The target was the preprotein translocase subunit SecA from Bacteroidota, possibly just one domain of it: MLENSCYCCSGKAFEICCQPFLRGNRTPLIPEELMRSRYTAYVLANVDYLLETTLPSKRELYSRREIERWAKNSHWQKLEIIETEENIVMFKAYYRDKKLRPFVHYERSVFEQQEGKWYYADGTIIE

The starting binder was a nanobody, numbered sequentially along its chain: EVQLVESGGGVVQPGGSLRLSCVASRIDFESAAMAWYRQTPGNQRDWLATITSGGRTRYADSVKGRFTVSRDNAKNTVYLQMNSLRPEDTALYYCRDVIGDYWGQGTLVTVSS

Predicted structure:
């Protein structure tokens, strides 16, 4: 029985799915792997990982405090990968706010490879 | 380097309660997700519970409803409240940063009938 399943909803154990990426023992080889690890970072409120995996030239556009607040105040429920295409991942993240009201974050995320590593570059909310 | 010190173990009767503590140092505790594990002789360490830095918790089926994980960021401490203890809960208990590589010495819990 799979007890400590990965938060990214891959069906794999955390220890062989997102944990190696979060630890820095492995580097995501495709955008989907990076996206799943970043979602897991939101669930665990690992803000350093989220900033480190954001394209270096765009990190200053993101507020550490606002990322932390959203990660910590949300009850993350489920990640659903809708579509993957080269450097693009479309996904839905289901969560509830502090008042337990349900939300769906539907995003088309663009990733870029720099010096052999994938980074989150941009995202467009779909709706 | 990260240091983890578990305490609060002891001998209790079946049905009893214990509260374990784990003090973490040299870690950004407020940003860390923390987890509890236990190990019986001859077996692997089993995951029991996780608490995120935001306070969200998750439990293994074997302990859900009996154990509660909590944290006190001001004291860099994570707790495991264990109620309705059973002989099969006898084990060495460990805390850990969810993504960390370090294990403490553990604290022994013995539930004797």
């Amino acid at each position: 029985m799979l007890e400590n399943s990965c938060y990214c909803c891959s069906g794999k154990a955390f220890e062989i799915c997102c944990q190696p990426f979060l630890r820095g023992n492995r580097t995501p080889l495709i955008p989907e792997e990076l996206m799943r690890s970043r979602y897991t970072a939101y669930v665990l409120a690992n803000v350093d990982y989220l900033l480190e995996t954001t394209l270096p030239s765009k990190r200053e556009l993101y507020s550490r405090r606002e990322i932390e607040r959203w990660a910590k105040n949300s009850h993350w429920q489920k990640l659903e990968i809708i579509e993957t295409e080269e450097n693009i991942v479309m996904f839905k993240a289901y969560y509830r706010d502090k008042k337990l009201r349900p939300f769906v974050h539907y995003e088309r995320s663009v990733f870029e490879q720099q010096e052999g590593k994938w980074y989150y570059a941009d995202g467009t909310i779909i709706e | 380097e990260v240091q983890l010190v578990e305490s609060g173990g002891g001998v209790v009767q079946p049905g009893g309660s214990l509260r374990l503590s784990c003090v973490a140092s040299r870690i950004d505790f407020e940003s860390a997700a923390m987890a509890w594990y236990r190990q019986t002789p001859g077996n692997q360490r089993d995951w029991l519970a996780t608490i995120t830095s935001g306070g969200r918790t998750r439990y293994a089926d074997s302990v859900k409803g009996r154990f509660t994980v909590s944290r006190d960021n001001a004291k860099n401490t994570v707790y495991l409240q264990m109620n309705s203890l059973r002989p099969e809960d006898t084990a060495l208990y460990y805390c850990r940063d969810v993504i960390g590589d370090y294990w403490g010495q553990g604290t022994l819990v013995t539930v004797s009938s």

Every structure and every change in binding described here was computed, and none was measured.

The first mutant was V98→I, in the binder's CDR3, where valine rested against the target's F14 and hydrogen-bonded through its backbone to Q19. It came out behind in the prediction. No reliable bound structure emerged, so the contacts could not explain why.

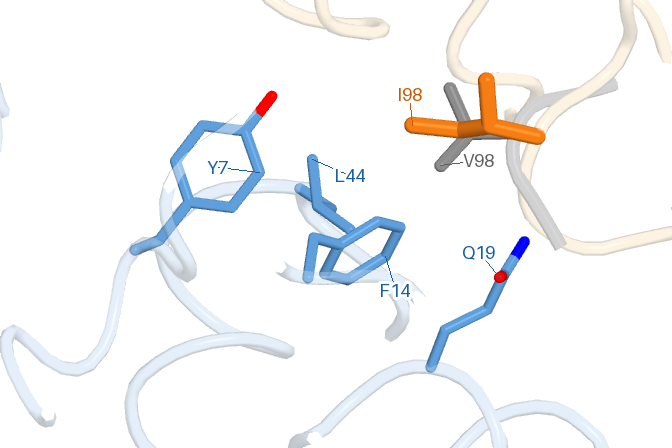
V98→I near target Y7, F14, Q19 and L44, with the old side chain in gray, the new one in orange and target residues in blue. Dashes in these pictures mark polar contacts in a single prediction; the discussion ignores those that don't recur across predictions.

Next came R96→S, also in CDR3, whose arginine lay close to the target's R23. This mutation was predicted to be helpful, and the mutant became the incumbent, the design to build on and compare against. Serine made no lasting contact, but the binder's D101 now packed against R23, and a backbone hydrogen bond to R23 shifted from binder G100 to V98. Relieving repulsion between two positive charges was the likely benefit.

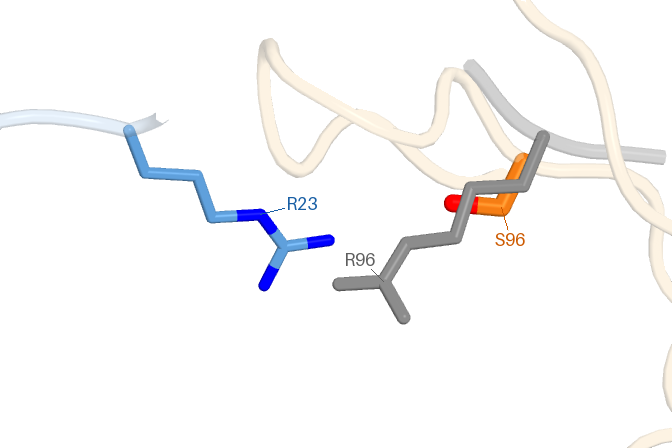
R96→S beside target R23.

D101→Q changed the CDR3 aspartate that lay against target R23 and formed a salt bridge with it. The prediction put it behind the incumbent. Glutamine found no steady partner, probably because a neutral amide lacks a carboxylate's attraction to arginine.

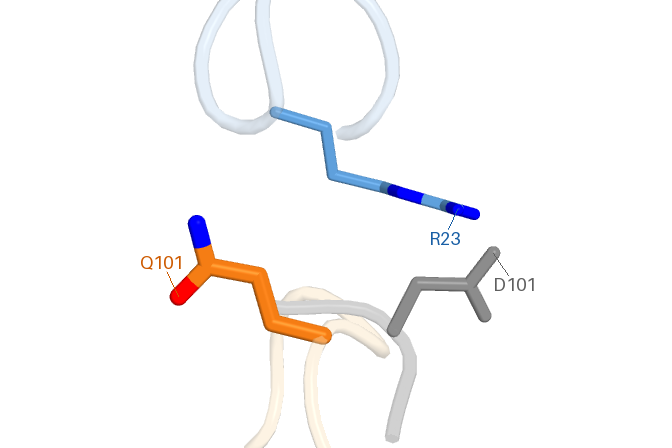
D101→Q beside target R23.

D97→S and V98→I were tried together in CDR3. The aspartate only grazed target R23, while the valine touched F14 and made backbone hydrogen bonds to Q19 and R23. The pair was predicted to be very harmful. Serine held no contact, and although isoleucine reached target L44, it lost the bond to R23. The binder's D101 also lost its salt bridge, a plausible cost that could not be assigned to either mutation alone.

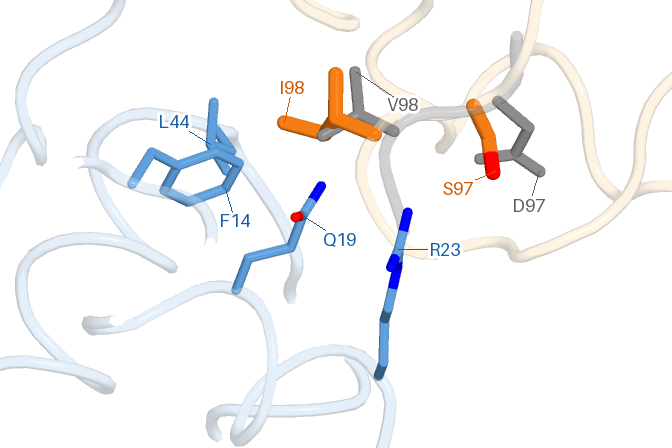
D97→S and V98→I with target F14, Q19, R23 and L44.

Another mutant combined A33→G in CDR1 with S53→K in CDR2. Alanine had brushed target L44, and serine had hydrogen-bonded to that residue's backbone. This one came out far behind in the prediction. Glycine made no stable contact, and lysine lay across target L44, A45 and K72 without the hydrogen bond, while binder V98 left target F14. The new packing may have been poor compensation for those losses.

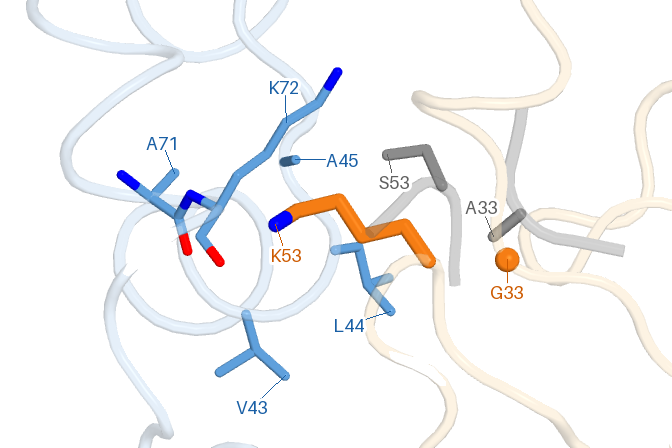
A33→G and S53→K with target V43, L44, A45, A71 and K72.

A33→M was paired with I99→Q. Alanine had only its glancing contact with target L44, whereas the CDR3 isoleucine sat against L22 and bonded through its backbone to R23. Together they were predicted to be very harmful. The binder could not be placed with confidence, leaving each mutation's part unclear.

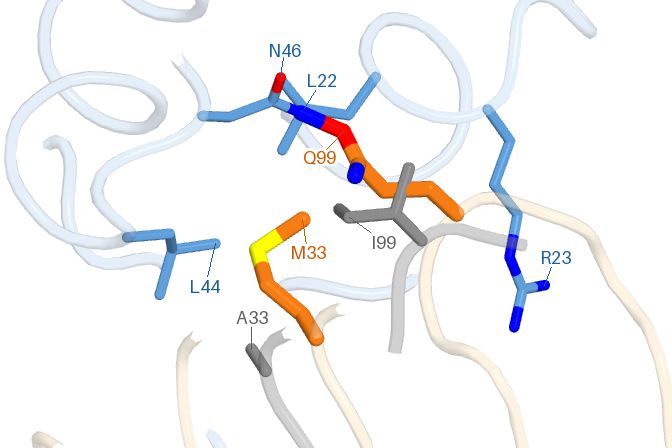
A33→M and I99→Q with target L22, R23, L44 and N46.

R56→I and I99→F altered the CDR2 arginine that packed against and hydrogen-bonded to target H75, along with the isoleucine on target L22. In the prediction, the mutant fell far behind. It had no dependable pose, and either change could have been responsible.

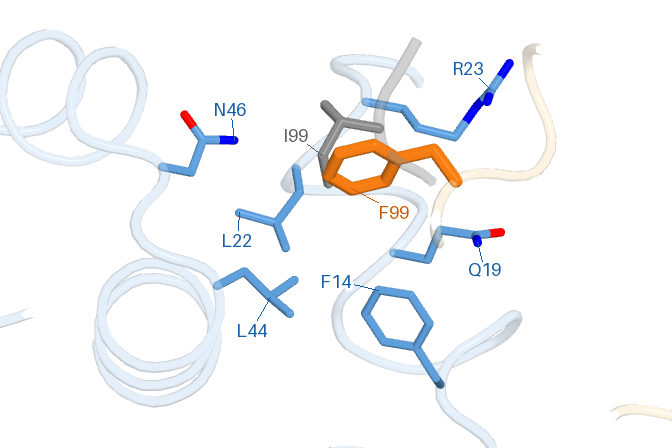
I99→F with target F14, Q19, L22, R23, L44 and N46.

D97→N put an amide in place of the aspartate that skimmed target R23. It was predicted to be harmful. Asparagine made no steady contact, and among other shifts, binder S53 lost its hydrogen bond to target L44. The negative charge may have helped near R23, or in shaping the loop, despite so little direct contact.

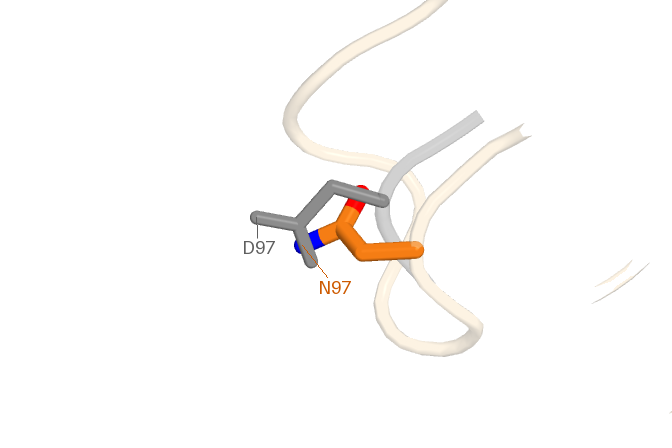
D97→N in the binder.

R58→K and I99→L were both conservative mutations. The CDR2 arginine hydrogen-bonded to target N4 and S5 and leaned on Y7, and the isoleucine met target L22. The pair came out behind in the prediction. Lysine kept most of these contacts but lost the bond to the side chain of S5, while leucine kept L22 and added target L44. Lysine's more limited hydrogen bonding may have mattered, though so might leucine's different shape.

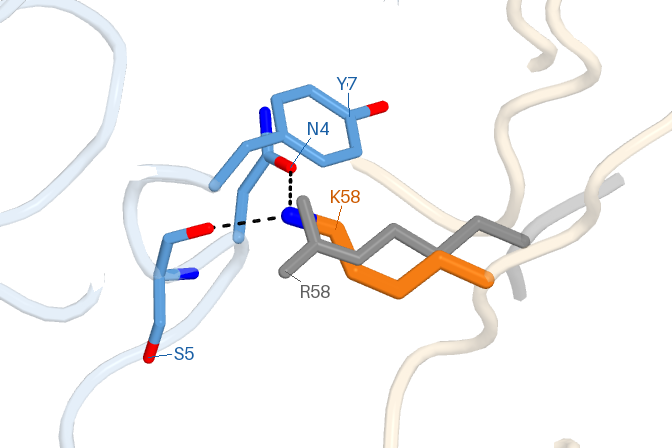
R58→K with target N4, S5 and Y7.

R58→Y put an aromatic ring where that arginine met target N4, S5 and Y7. The change was predicted to be very harmful, and no trustworthy pose was found. Presumably tyrosine could not reproduce the spread of hydrogen bonds offered by arginine's guanidinium group.

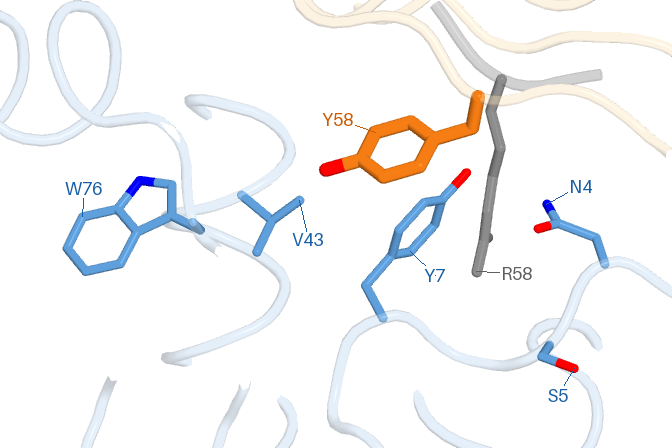
R58→Y with target N4, S5, Y7, V43 and W76.

I99→Q was then tried alone, replacing the isoleucine on target L22. It finished behind the incumbent in the prediction. Glutamine left L22 for target L44 and N46, hydrogen-bonding to the latter, which apparently did not repay the lost hydrophobic contact. The loss was milder than with A33→M included, suggesting that methionine had added harm of its own.

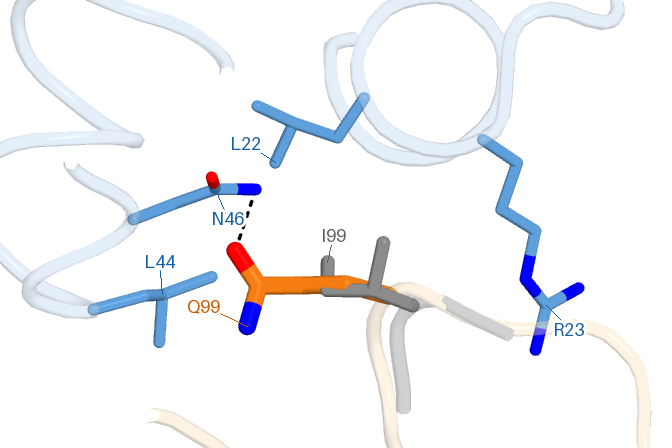
I99→Q with target L22, R23, L44 and N46.

D101→M exchanged the salt-bridge partner of target R23 for a flexible, nonpolar residue. It was predicted to be harmful. Methionine still lay against R23, but the salt bridge was gone, as were some hydrogen bonds from binder R58. Packing alone seemed no substitute for opposite charge.

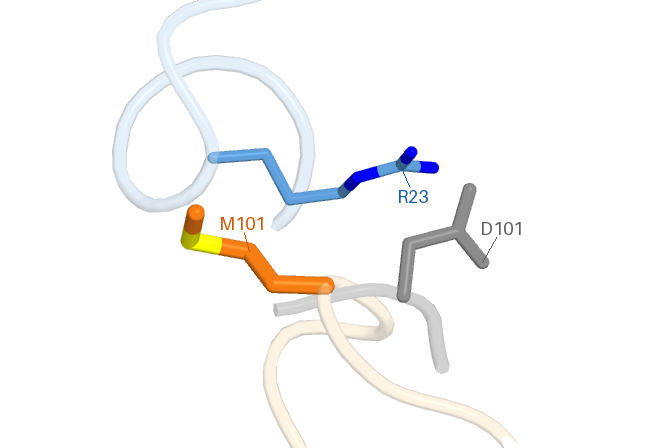
D101→M beside target R23.

T50→I and R58→E both lay in CDR2, where threonine had faint contact with target Y7 and arginine engaged N4, S5 and Y7. The prediction placed this mutant far behind, with no reliable pose. Losing the arginine was a reasonable suspect, given the other mutations at 58, but its effect was not isolated.

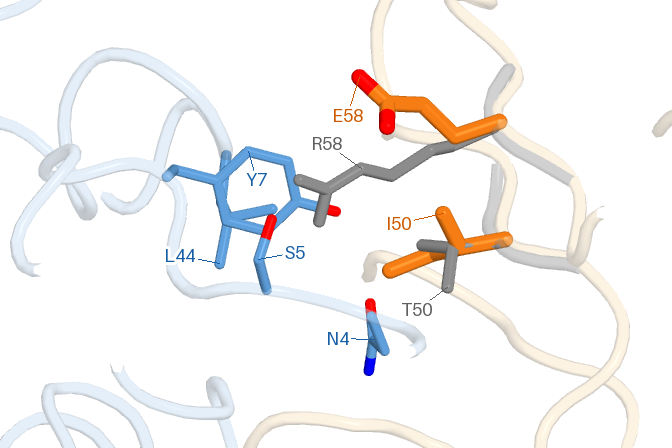
T50→I and R58→E, laid onto the incumbent's pose, with target N4, S5, Y7 and L44.

I99→F, on its own, set a ring in place of the isoleucine touching target L22. It was predicted to be very harmful. The bound structure was uncertain, but phenylalanine may have been too bulky or rigid for the site. Evidently it did not need R56→I to do serious damage.

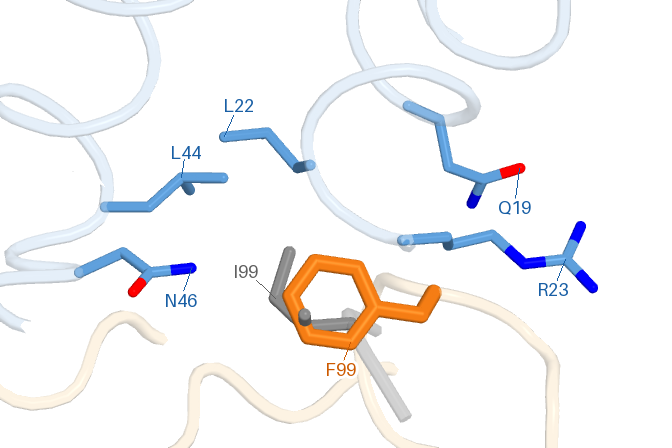
I99→F with target Q19, L22, R23, L44 and N46.

D101→F brought the same ring to the position paired with target R23. This mutant came out far behind in the prediction and could not be confidently positioned. Like glutamine and methionine, phenylalanine removed the charge, and its bulk probably added to the cost.

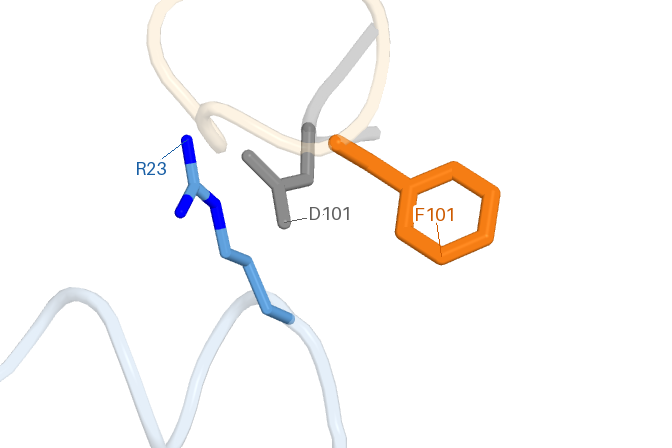
D101→F, laid onto the incumbent's pose, beside target R23.

A33→N gave a polar side chain to the CDR1 position that had just brushed target L44. It came out ahead in the prediction and joined R96→S in a new incumbent. Asparagine packed against L44 and hydrogen-bonded to its backbone, although binder R58 lost a bond to target S5. The short amide apparently had the reach and chemistry to use a backbone group that alanine could not.

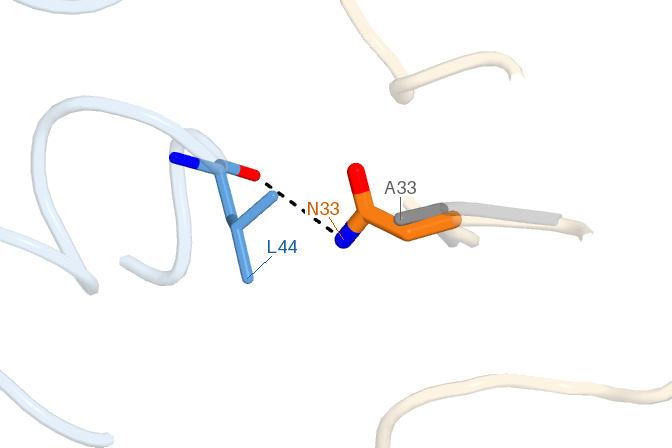
A33→N beside target L44.

On that background came E30→D and V98→I. The CDR1 glutamate scarcely reached target K72, and the valine still met F14, Q19 and R23. The pair was predicted to be helpful, and both mutations entered the incumbent. Each new residue kept its predecessor's contacts, while binder R58 traded a hydrogen bond to target N4 for bonds to S5 and Y7. These contacts gave no clear explanation, and neither mutation could take the credit alone, especially as V98→I had been predicted to harm the starting design.

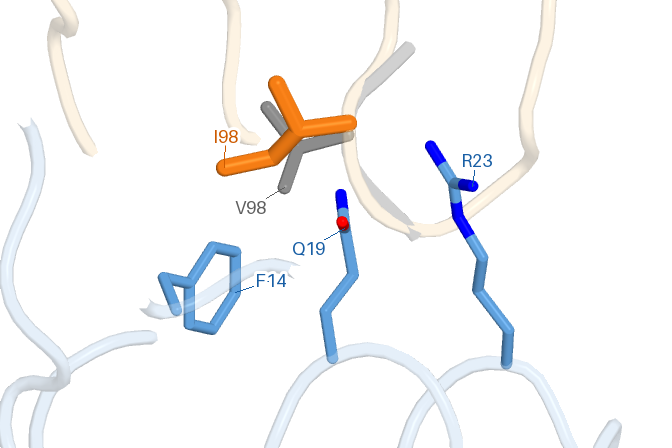
V98→I with target F14, Q19 and R23.

N33→A and I98→V restored two original residues, replacing the asparagine bonded to target L44 and the isoleucine on F14. The mutant came out far behind in the prediction. Valine kept isoleucine's contacts, but alanine hardly touched L44, and the binder's T52 and S53 also lost their hold on it. That pointed to the contacts around L44 as the likelier cause, although position 98 may have contributed.

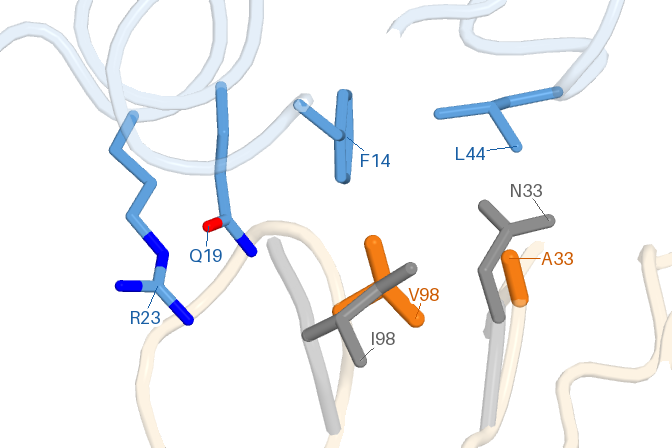
N33→A and I98→V with target F14, Q19, R23 and L44.

The best design overall therefore carried E30→D, A33→N, R96→S and V98→I. It came out far ahead of the start in the prediction, with a confidently modelled interface: EVQLVESGGGVVQPGGSLRLSCVASRIDFDSANMAWYRQTPGNQRDWLATITSGGRTRYADSVKGRFTVSRDNAKNTVYLQMNSLRPEDTALYYCSDIIGDYWGQGTLVTVSS

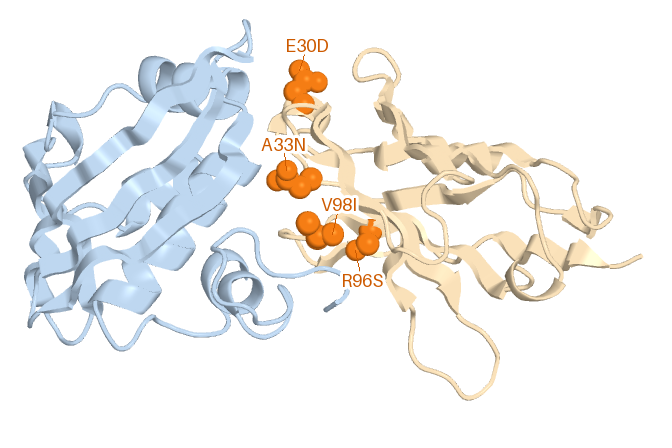
The final complex, with the target in pale blue, the binder in pale orange and side chains that differ from the start as orange spheres.

So what did this target want from a binder? Around its R23, the predictions favored complementary charge: a salt-bridging aspartate at binder position 101, another aspartate at 97, and a small neutral residue instead of arginine at 96. At its F14 and L22, they favored branched aliphatic side chains, with isoleucine at binder position 99 and either valine or isoleucine at 98, depending on the accompanying mutations. The backbone of its L44 suited short hydrogen-bonding side chains, the binder's N33 and S53. Binder R58 served the patch around target S5 and Y7, and binder R56 held target H75, though it was never tested alone. The changes to avoid, by these predictions, were neutralizing 97 or 101, placing aromatic rings at 58, 99 or 101, putting polar glutamine at 99, and probably putting a long side chain at 33.